Side-chain substitutions in a minibinder against a bacterial synthase

The target is bacterial 2-C-methyl-D-erythritol 2,4-cyclodiphosphate synthase.

Target sequence: MSRHPPRIGHGYDLHRLQAGGRLMLAGIEVARDLSPVAHSDGDVVLHAVVDALCGALGLGDIGEHFANTDPRWKDAPSRVFVDEIWGKVTAAGYRLGNADVTILAEKPKLKAFKPAMRQALAEMLGATVEQINVKAGTNEGCDAIGRGEAIAAHAVVLLFERES

Starting minibinder sequence: MAYRRRRIKNEREEKRAIRAVIRMLRKLGYEGIAREVEYALKHGVEAIKDDKYLYITLRAYLRGSITKEEVEKALRRLAELR

Predicted starting complex, target first:
């Protein structure tokens, strides 16, 4: 039983979309010939998760840890960022309670990819698939997301102090 | 499947994986980075902690968070910037 209250964190990320390349969400390739305008691989789900983890532990944000001006991170798989920040979470003595993700995208259709996304996130966060939820929807035609010009994600995480 | 599982179970498997990275780097002609990874083999991965990019990338590979192809691409990038 935890002696400290659980900690929550929230993350949000958005990228413009461009033709070419591939689109990665939660470490899963969901499209070809569609990609984010980003320094890394632009995985908005993993970026939101990293920001949520940072928020839960008071570690700032993803940009403070992985500057978008550092050419070494160009095209880097965003799993590298999750691995580093998750390592800080476990070193601080915390484990995942659960995580909830919302993806806002007009295209592609994401329903078929949700099980793989859940499994990938569970593995990255030392959790079972039942601790991970992934939701997806359009922006109903509103703003840049609704025009298909951008993609976004929200992530919320709950962390518990590990018993040890 | 699009997700990864941890594959490194002990120190022996870790050293084997690091040696595979060294061989890959030498085959590609990246001797300088290969020597840095050899230093990590001999002294532990934490010994290269101050080379943040190499450290984080190598550790992610050893933890199974990125593939062999992804670590190769990252280390080619590092070589191009040096």
């Amino acid at each position: 039983m935890s002696r400290h209250p659980p900690r929550i964190g929230h993350g949000y990320d958005l990228h413009r979309l461009q033709a070419g390349g591939r689109l990665m969400l939660a470490g899963i390739e969901v499209a070809r010939d569609l990609s984010p305008v980003a320094h890394s691989d632009g995985d908005v789900v993993l970026h939101a998760v990293v920001d949520a983890l940072c928020g839960a532990l008071g570690l700032g944000d993803i940009g403070e840890h992985f500057a978008n001006t550092d050419p070494r991170w160009k095209d880097a798989p965003s799993r590298v960022f999750v691995d580093e920040i998750w390592g800080k979470v476990t070193a601080a003595g915390y484990r995942l309670g659960n995580a909830d993700v919302t993806i806002l995208a007009e295209k592609p259709k994401l329903k078929a990819f949700k099980p793989a996304m859940r499994q990938a996130l569970a593995e990255m966060l030392g959790a079972t698939v039942e601790q991970i939820n992934v939701k997806a929807g359009t922006n109903e035609g509103c703003d840049a997301i609704g025009r298909g010009e951008a993609i976004a994600a929200h992530a919320v995480v709950l962390l518990f102090e590990r018993e040890s | 499947m699009a997700y990864r599982r941890r594959r490194i179970k002990n120190e022996r498997e870790e050293k084997r994986a690091i040696r595979a990275v060294i061989r890959m780097l030498r085959k590609l002609g990246y001797e300088g980075i290969a020597r840095e990874v050899e230093y990590a083999l001999k002294h532990g991965v934490e010994a290269i902690k101050d080379d943040k990019y190499l450290y984080i990338t190598l550790r992610a590979y050893l933890r199974g968070s990125i593939t062999k192809e992804e670590v190769e691409k990252a280390l080619r990038r590092l070589a191009e910037l040096r």

All structures and binding outcomes here are computed predictions, with no measurements behind them.

The first mutant makes two substitutions, Tyr3Pro and Ala60Val, in the starting binder, which is our baseline. In summary, the prediction is a large setback. In the baseline, binder Tyr3 lies in a loop against target Ala120, while Ala60, on the binder's third helix, nestles against target Val80 and Asp83. The mutant has no reliable bound structure. Branched valine may be too bulky for alanine's place, but proline also removes an aromatic ring and constrains the loop, so either could be responsible.

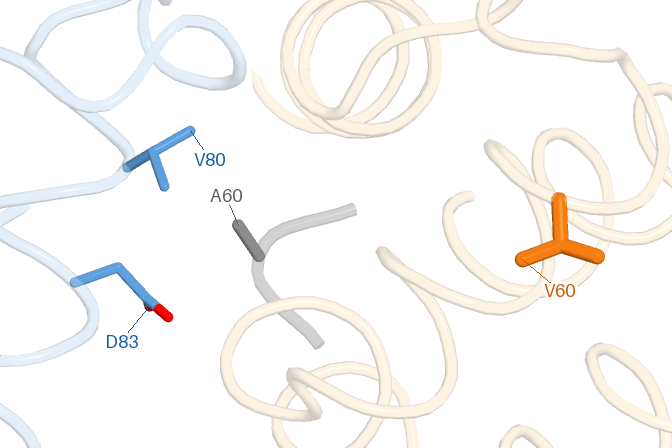
Ala60Val laid onto the baseline pose near target Val80 and Asp83, with the old side chain gray, the new one orange and target residues blue. Only one of the repeated predictions is pictured each time, with dashes for its possible hydrogen bonds; some don't hold up in repeat predictions, and the text doesn't count them.

If Ala2Val, Ile56Arg and Glu70Phe go ahead, the baseline is predicted to remain by far the better binder. The original residues touch target Ile28, Trp73 with Glu84, and Pro77, respectively; where their replacements sit is uncertain. Arginine might seem a good partner for target Glu84, but it also puts a charge where isoleucine offered a nonpolar surface to the tryptophan. That is one plausible cost among three changes.

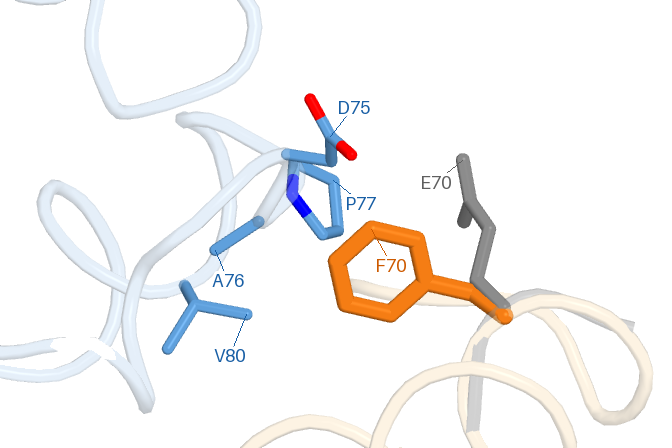
Glu70Phe laid onto the baseline pose, with target Asp75, Ala76, Pro77 and Val80.

Following Ala2Ile and Arg5Leu, the modelled complex is about equally stable. Binder Ala2 had touched target Ile28, and binder Arg5 had rested against target Glu123, hydrogen bonding to it through its own backbone. Neither replacement keeps a consistent contact, and the salt bridge from binder Arg77 to target Asp75 also disappears. These contacts near the binder's N-terminus therefore seem to contribute little. With nothing gained, the baseline stays.

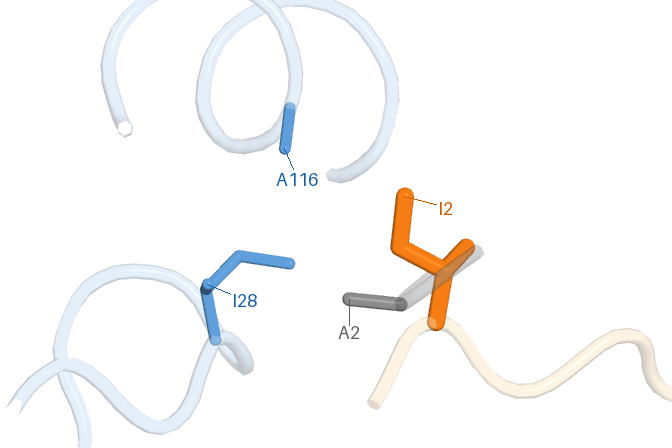
Ala2Ile, shown with target Ile28 and Ala116.

Predicted affinity after Ala2Trp, Ala60Met and Arg77Ile stands far below that of the baseline. Arg77, on the binder's fourth helix, normally lies along target Arg72 and Lys74 and pairs with target Asp75. Isoleucine avoids the like charge of Lys74, but is shorter and cannot form a salt bridge. Methionine meanwhile enlarges binder position 60, and tryptophan adds bulk where Ala2 met target Ile28. Crowding and lost reach are both possible, with no dependable pose to distinguish them.

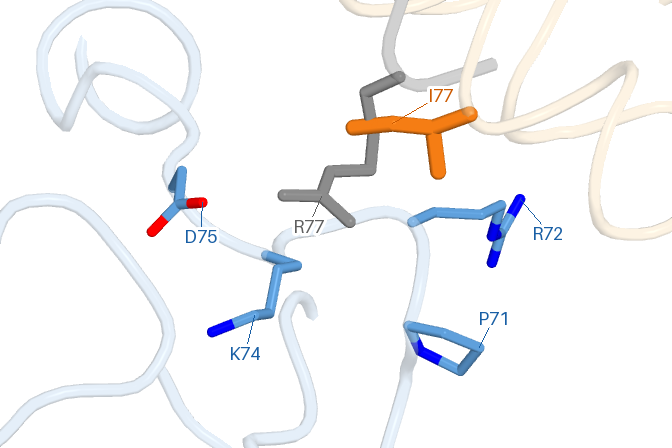
Arg77Ile, shown with target Pro71, Arg72, Lys74 and Asp75.

Carrying Lys52Glu and Arg59Ser, the binder is expected to be weaker than the baseline. Both sit on its third helix, where Lys52 only grazes target His65 and Arg59 forms a salt bridge with target Glu84. The mutant's placement is unclear, but serine cannot replace that ion pair. Removing two positive charges and adding a negative one probably suits this acidic part of the target poorly.

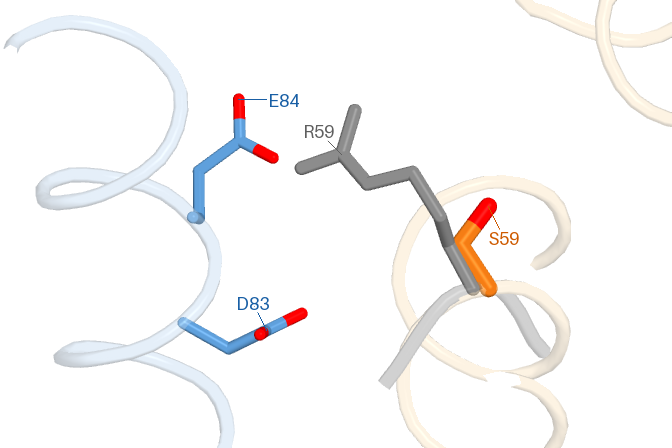
Arg59Ser, shown with target Asp83 and Glu84.

The Ile56Met and Leu81Ile mutant is predicted to bind much less strongly. In the baseline, binder Ile56 presses against target Trp73 and Glu84, and Leu81 on the binder's fourth helix covers target Pro71 and Arg72. Both substitutions preserve hydrophobicity, yet no convincing complex emerges. Shape may matter here: methionine is longer and more flexible than isoleucine, and isoleucine branches closer to the backbone than leucine.

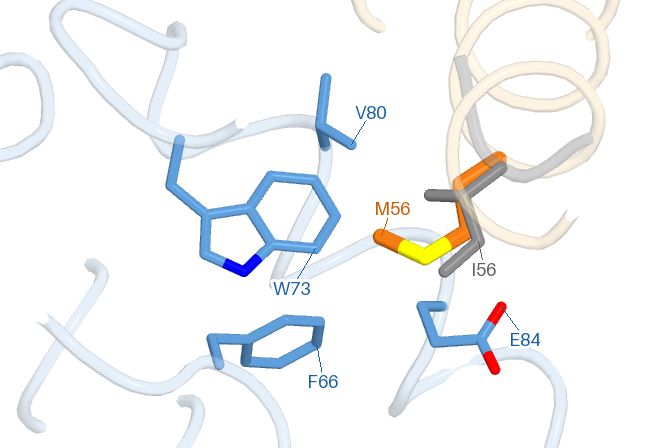
Ile56Met, shown with target Phe66, Trp73, Val80 and Glu84.

For Tyr3Gln with Tyr53Arg, the computed verdict is a large setback. Tyr53, on the binder's third helix, lies against target Arg72 and Trp73 and hydrogen bonds to the Arg72 backbone. The new contacts cannot be assigned, but arginine would trade that ring for a positive charge next to a positive target residue. The ring that binder Tyr3 laid against target Ala120 goes too, so the blame may be shared.

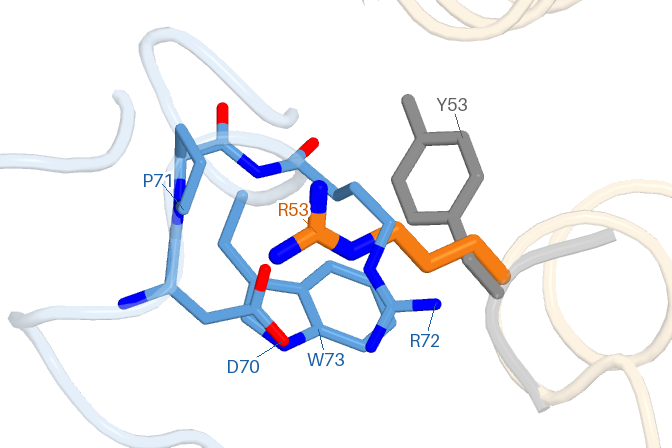
Tyr53Arg laid onto the baseline pose, with target Asp70, Pro71, Arg72 and Trp73.

If Ile56Leu and Ala60Leu are made, the baseline is expected to be much the better binder. These positions are a helical turn apart, with binder Ile56 meeting target Trp73 and Glu84 and binder Ala60 meeting target Val80 and Asp83. The mutant finds no well-defined position on the target. Valine, methionine and leucine at position 60 have now all accompanied large losses, which suggests little room there, although none was tested alone.

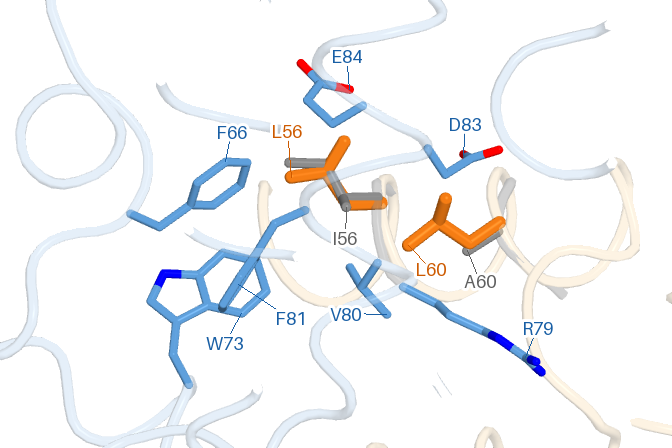
Ile56Leu and Ala60Leu laid onto the baseline pose, with target residues including Trp73, Val80, Asp83 and Glu84.

Following Tyr3Gln, Tyr53Asp and Ile66Asp, the complex is predicted to be far less stable. Binder Ile66, in the loop between the third and fourth helices, ordinarily sits on target Pro77 and Val80. Aspartate is costly to strip of water and would find no compensating charge on that nonpolar pair. The two tyrosine rings that touched target Ala120, Arg72 and Trp73 also vanish. Lost hydrophobic contact is a reasonable inference, though the mutant's geometry is unresolved.

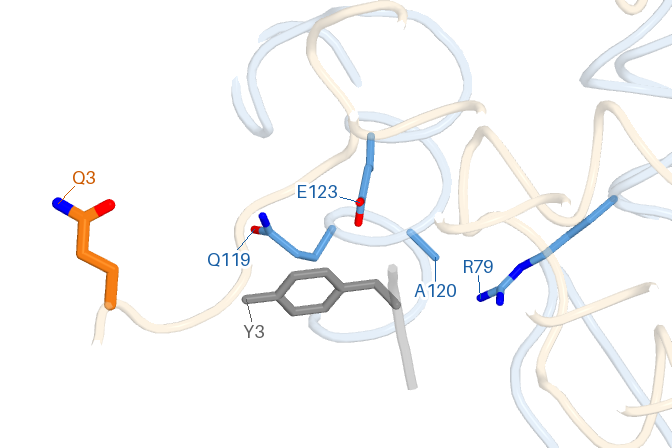
Tyr3Gln laid onto the baseline pose, with target Arg79, Gln119, Ala120 and Glu123.

Computed affinity after Arg4Leu and Arg77Tyr falls far below the baseline's. Binder Arg4, in the N-terminal loop, merely brushes target Glu123, so suspicion falls more on binder Arg77. A rigid, neutral tyrosine may be unable to follow target Arg72 and Lys74 as arginine does. No trustworthy pose confirms this, and the salt bridge to target Asp75 is unlikely to be the whole explanation, since the Ala2Ile and Arg5Leu mutant lost it without evident harm.

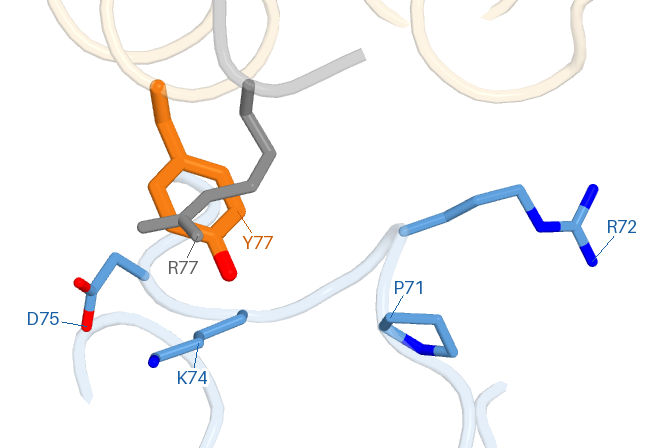
Arg77Tyr, shown with target Pro71, Arg72, Lys74 and Asp75.

Carrying Ile56Lys, Ile66Thr and Arg77Lys, the binder is predicted to be far weaker than the baseline. Its bound arrangement is uncertain. Lysine preserves the charge facing target Asp75 at binder position 77, though with fewer hydrogen-bonding options. The other changes bring a charge toward target Trp73 and a smaller, more polar side chain toward target Pro77 and Val80, plausibly eroding two hydrophobic contacts together. The starting design remains the baseline.

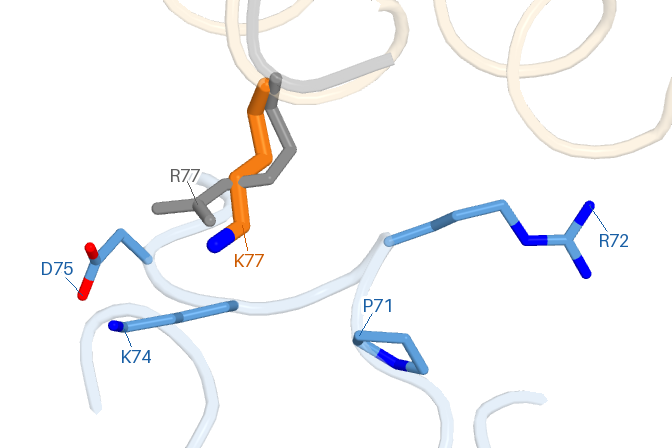
Arg77Lys laid onto the baseline pose, with target Pro71, Arg72, Lys74 and Asp75.

The Ala2Asp, Ile66Leu and Lys68Phe mutant is predicted to bind more strongly. Binder Leu66 covers target Pro77 and Val80, as isoleucine did. Binder Asp2 gives up the contact with target Ile28, position 68 on the fourth helix has no lasting target contact before or after, and binder Ala60 loses its touch on target Asp83. Leucine may fit the nonpolar patch better, but the contacts do not explain the gain. All three substitutions enter the new baseline.

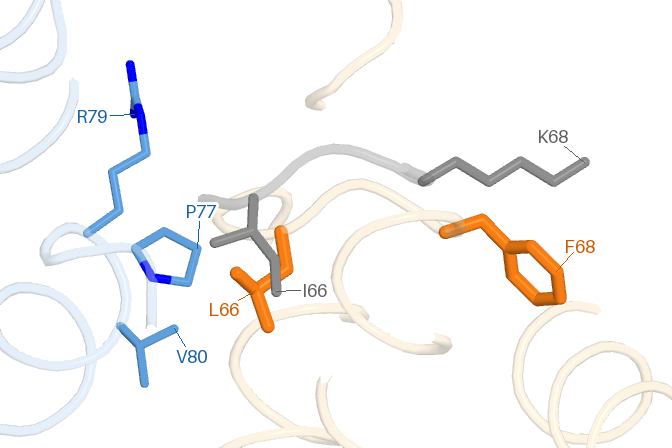
Ile66Leu and Lys68Phe, shown with target Pro77, Arg79 and Val80.

For Arg6Gln, Arg59Lys and Ser65Lys, the predicted result is a large setback from this new baseline. Binder Arg6 has no regular target partner, whereas Arg59 pairs with target Glu84 and the loop residue Ser65 hydrogen bonds to target Asp83. Lysines look suitable for those acids, yet the mutant has no reliable docking. Perhaps charge cannot stand in for serine's compact hydrogen bond or arginine's broad guanidinium group.

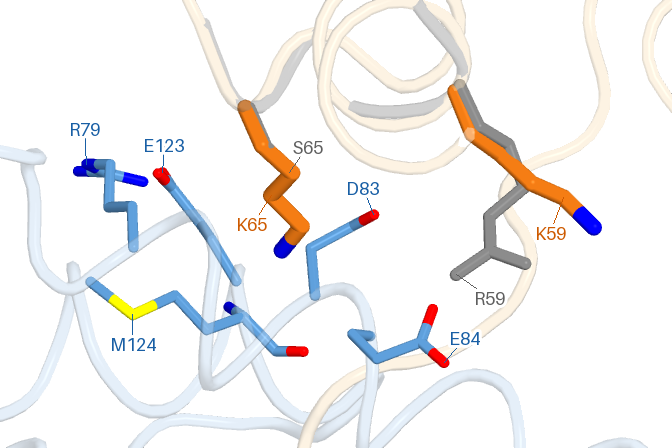
Ser65Lys and Arg59Lys laid onto the baseline pose, with target residues including Arg79, Asp83 and Glu84.

If Lys52Tyr, Ser65Glu and Leu81Gln go ahead, the baseline is computed to bind far better. In it, binder Lys52 hydrogen bonds to the backbone of target His65, a bond tyrosine may not keep. Glutamate at binder position 65 would face target Asp83 with a like charge, and glutamine would make the contact with target Pro71 and Arg72 more polar. Any of these could hurt, and the mutant's pose is too doubtful to say which.

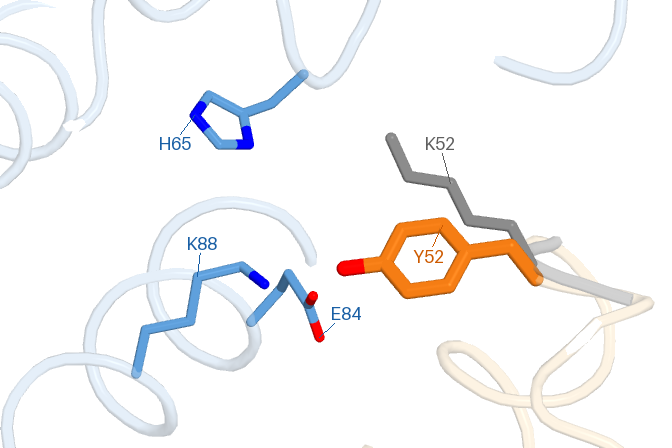
Lys52Tyr laid onto the baseline pose, with target His65, Glu84 and Lys88.

Following Arg6Ala and Thr57Tyr, the modelled complex is far more stable. Binder position 6 makes no steady contact with either side chain. Thr57 on the third helix made none either, but Tyr57 reaches target Trp73, Ala76 and Val80 and hydrogen bonds to the backbone of target Arg72. Binder Tyr53 gives up its own bond to that backbone and instead touches and hydrogen bonds to target Asp70. Binder Leu78 now meets target Arg72, while binder Arg77 leaves that residue and sheds its close approach to the charge of target Lys74. Tyrosine probably fills unused nonpolar space while satisfying its hydroxyl, although its effect is not separated from Arg6Ala. Both substitutions are kept.

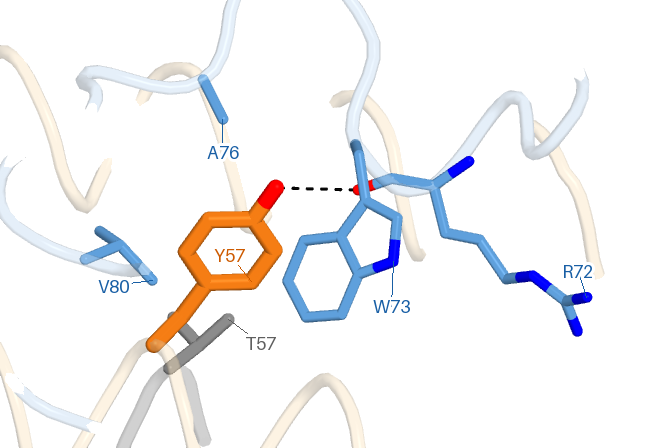
Thr57Tyr, shown with target Arg72, Trp73, Ala76 and Val80.

The best design overall carries Ala2Asp, Arg6Ala, Thr57Tyr, Ile66Leu and Lys68Phe. It is predicted to bind far better than the start, with a confidently modelled interface.

Final sequence: MDYRRARIKNEREEKRAIRAVIRMLRKLGYEGIAREVEYALKHGVEAIKDDKYLYIYLRAYLRGSLTFEEVEKALRRLAELR

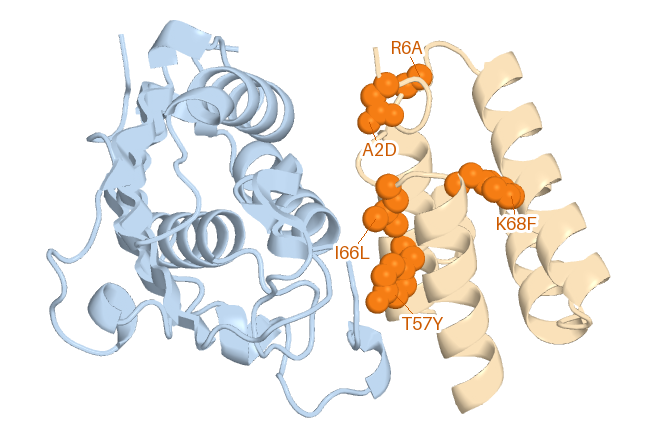
The whole final complex, with the target pale blue, the binder pale orange and side chains that differ from the start as orange spheres.

The predictions favor a binder that covers target Trp73, Ala76, Pro77 and Val80 with well-fitted aromatic and aliphatic side chains. On the binder, that means tyrosines at 53 and 57, each supplying a ring and a hydrogen bond, with isoleucine at 56 and leucine at 66. Binder Leu78 and Leu81 extend the cover to target Arg72, and binder Glu70 rests on target Pro77.

Around this patch, they favor specific partners for the target's acids: binder Arg59 for target Asp83 and Glu84, binder Arg63 and a small Ser65 for target Asp83, and binder Arg77 for target Asp75 and the Lys74 backbone. The N-terminal contacts of binder positions 2 and 5 appear dispensable. Because the substitutions came in groups, the cautions are tentative: avoid enlarging Ala60, putting charges at 53 or 65, making 56, 66 or 81 polar, or replacing the arginines at 59 and 77. Even hydrophobic swaps at 56 and 81 accompanied large predicted losses, so this target appears to need the side chain's shape matched as well as its chemistry.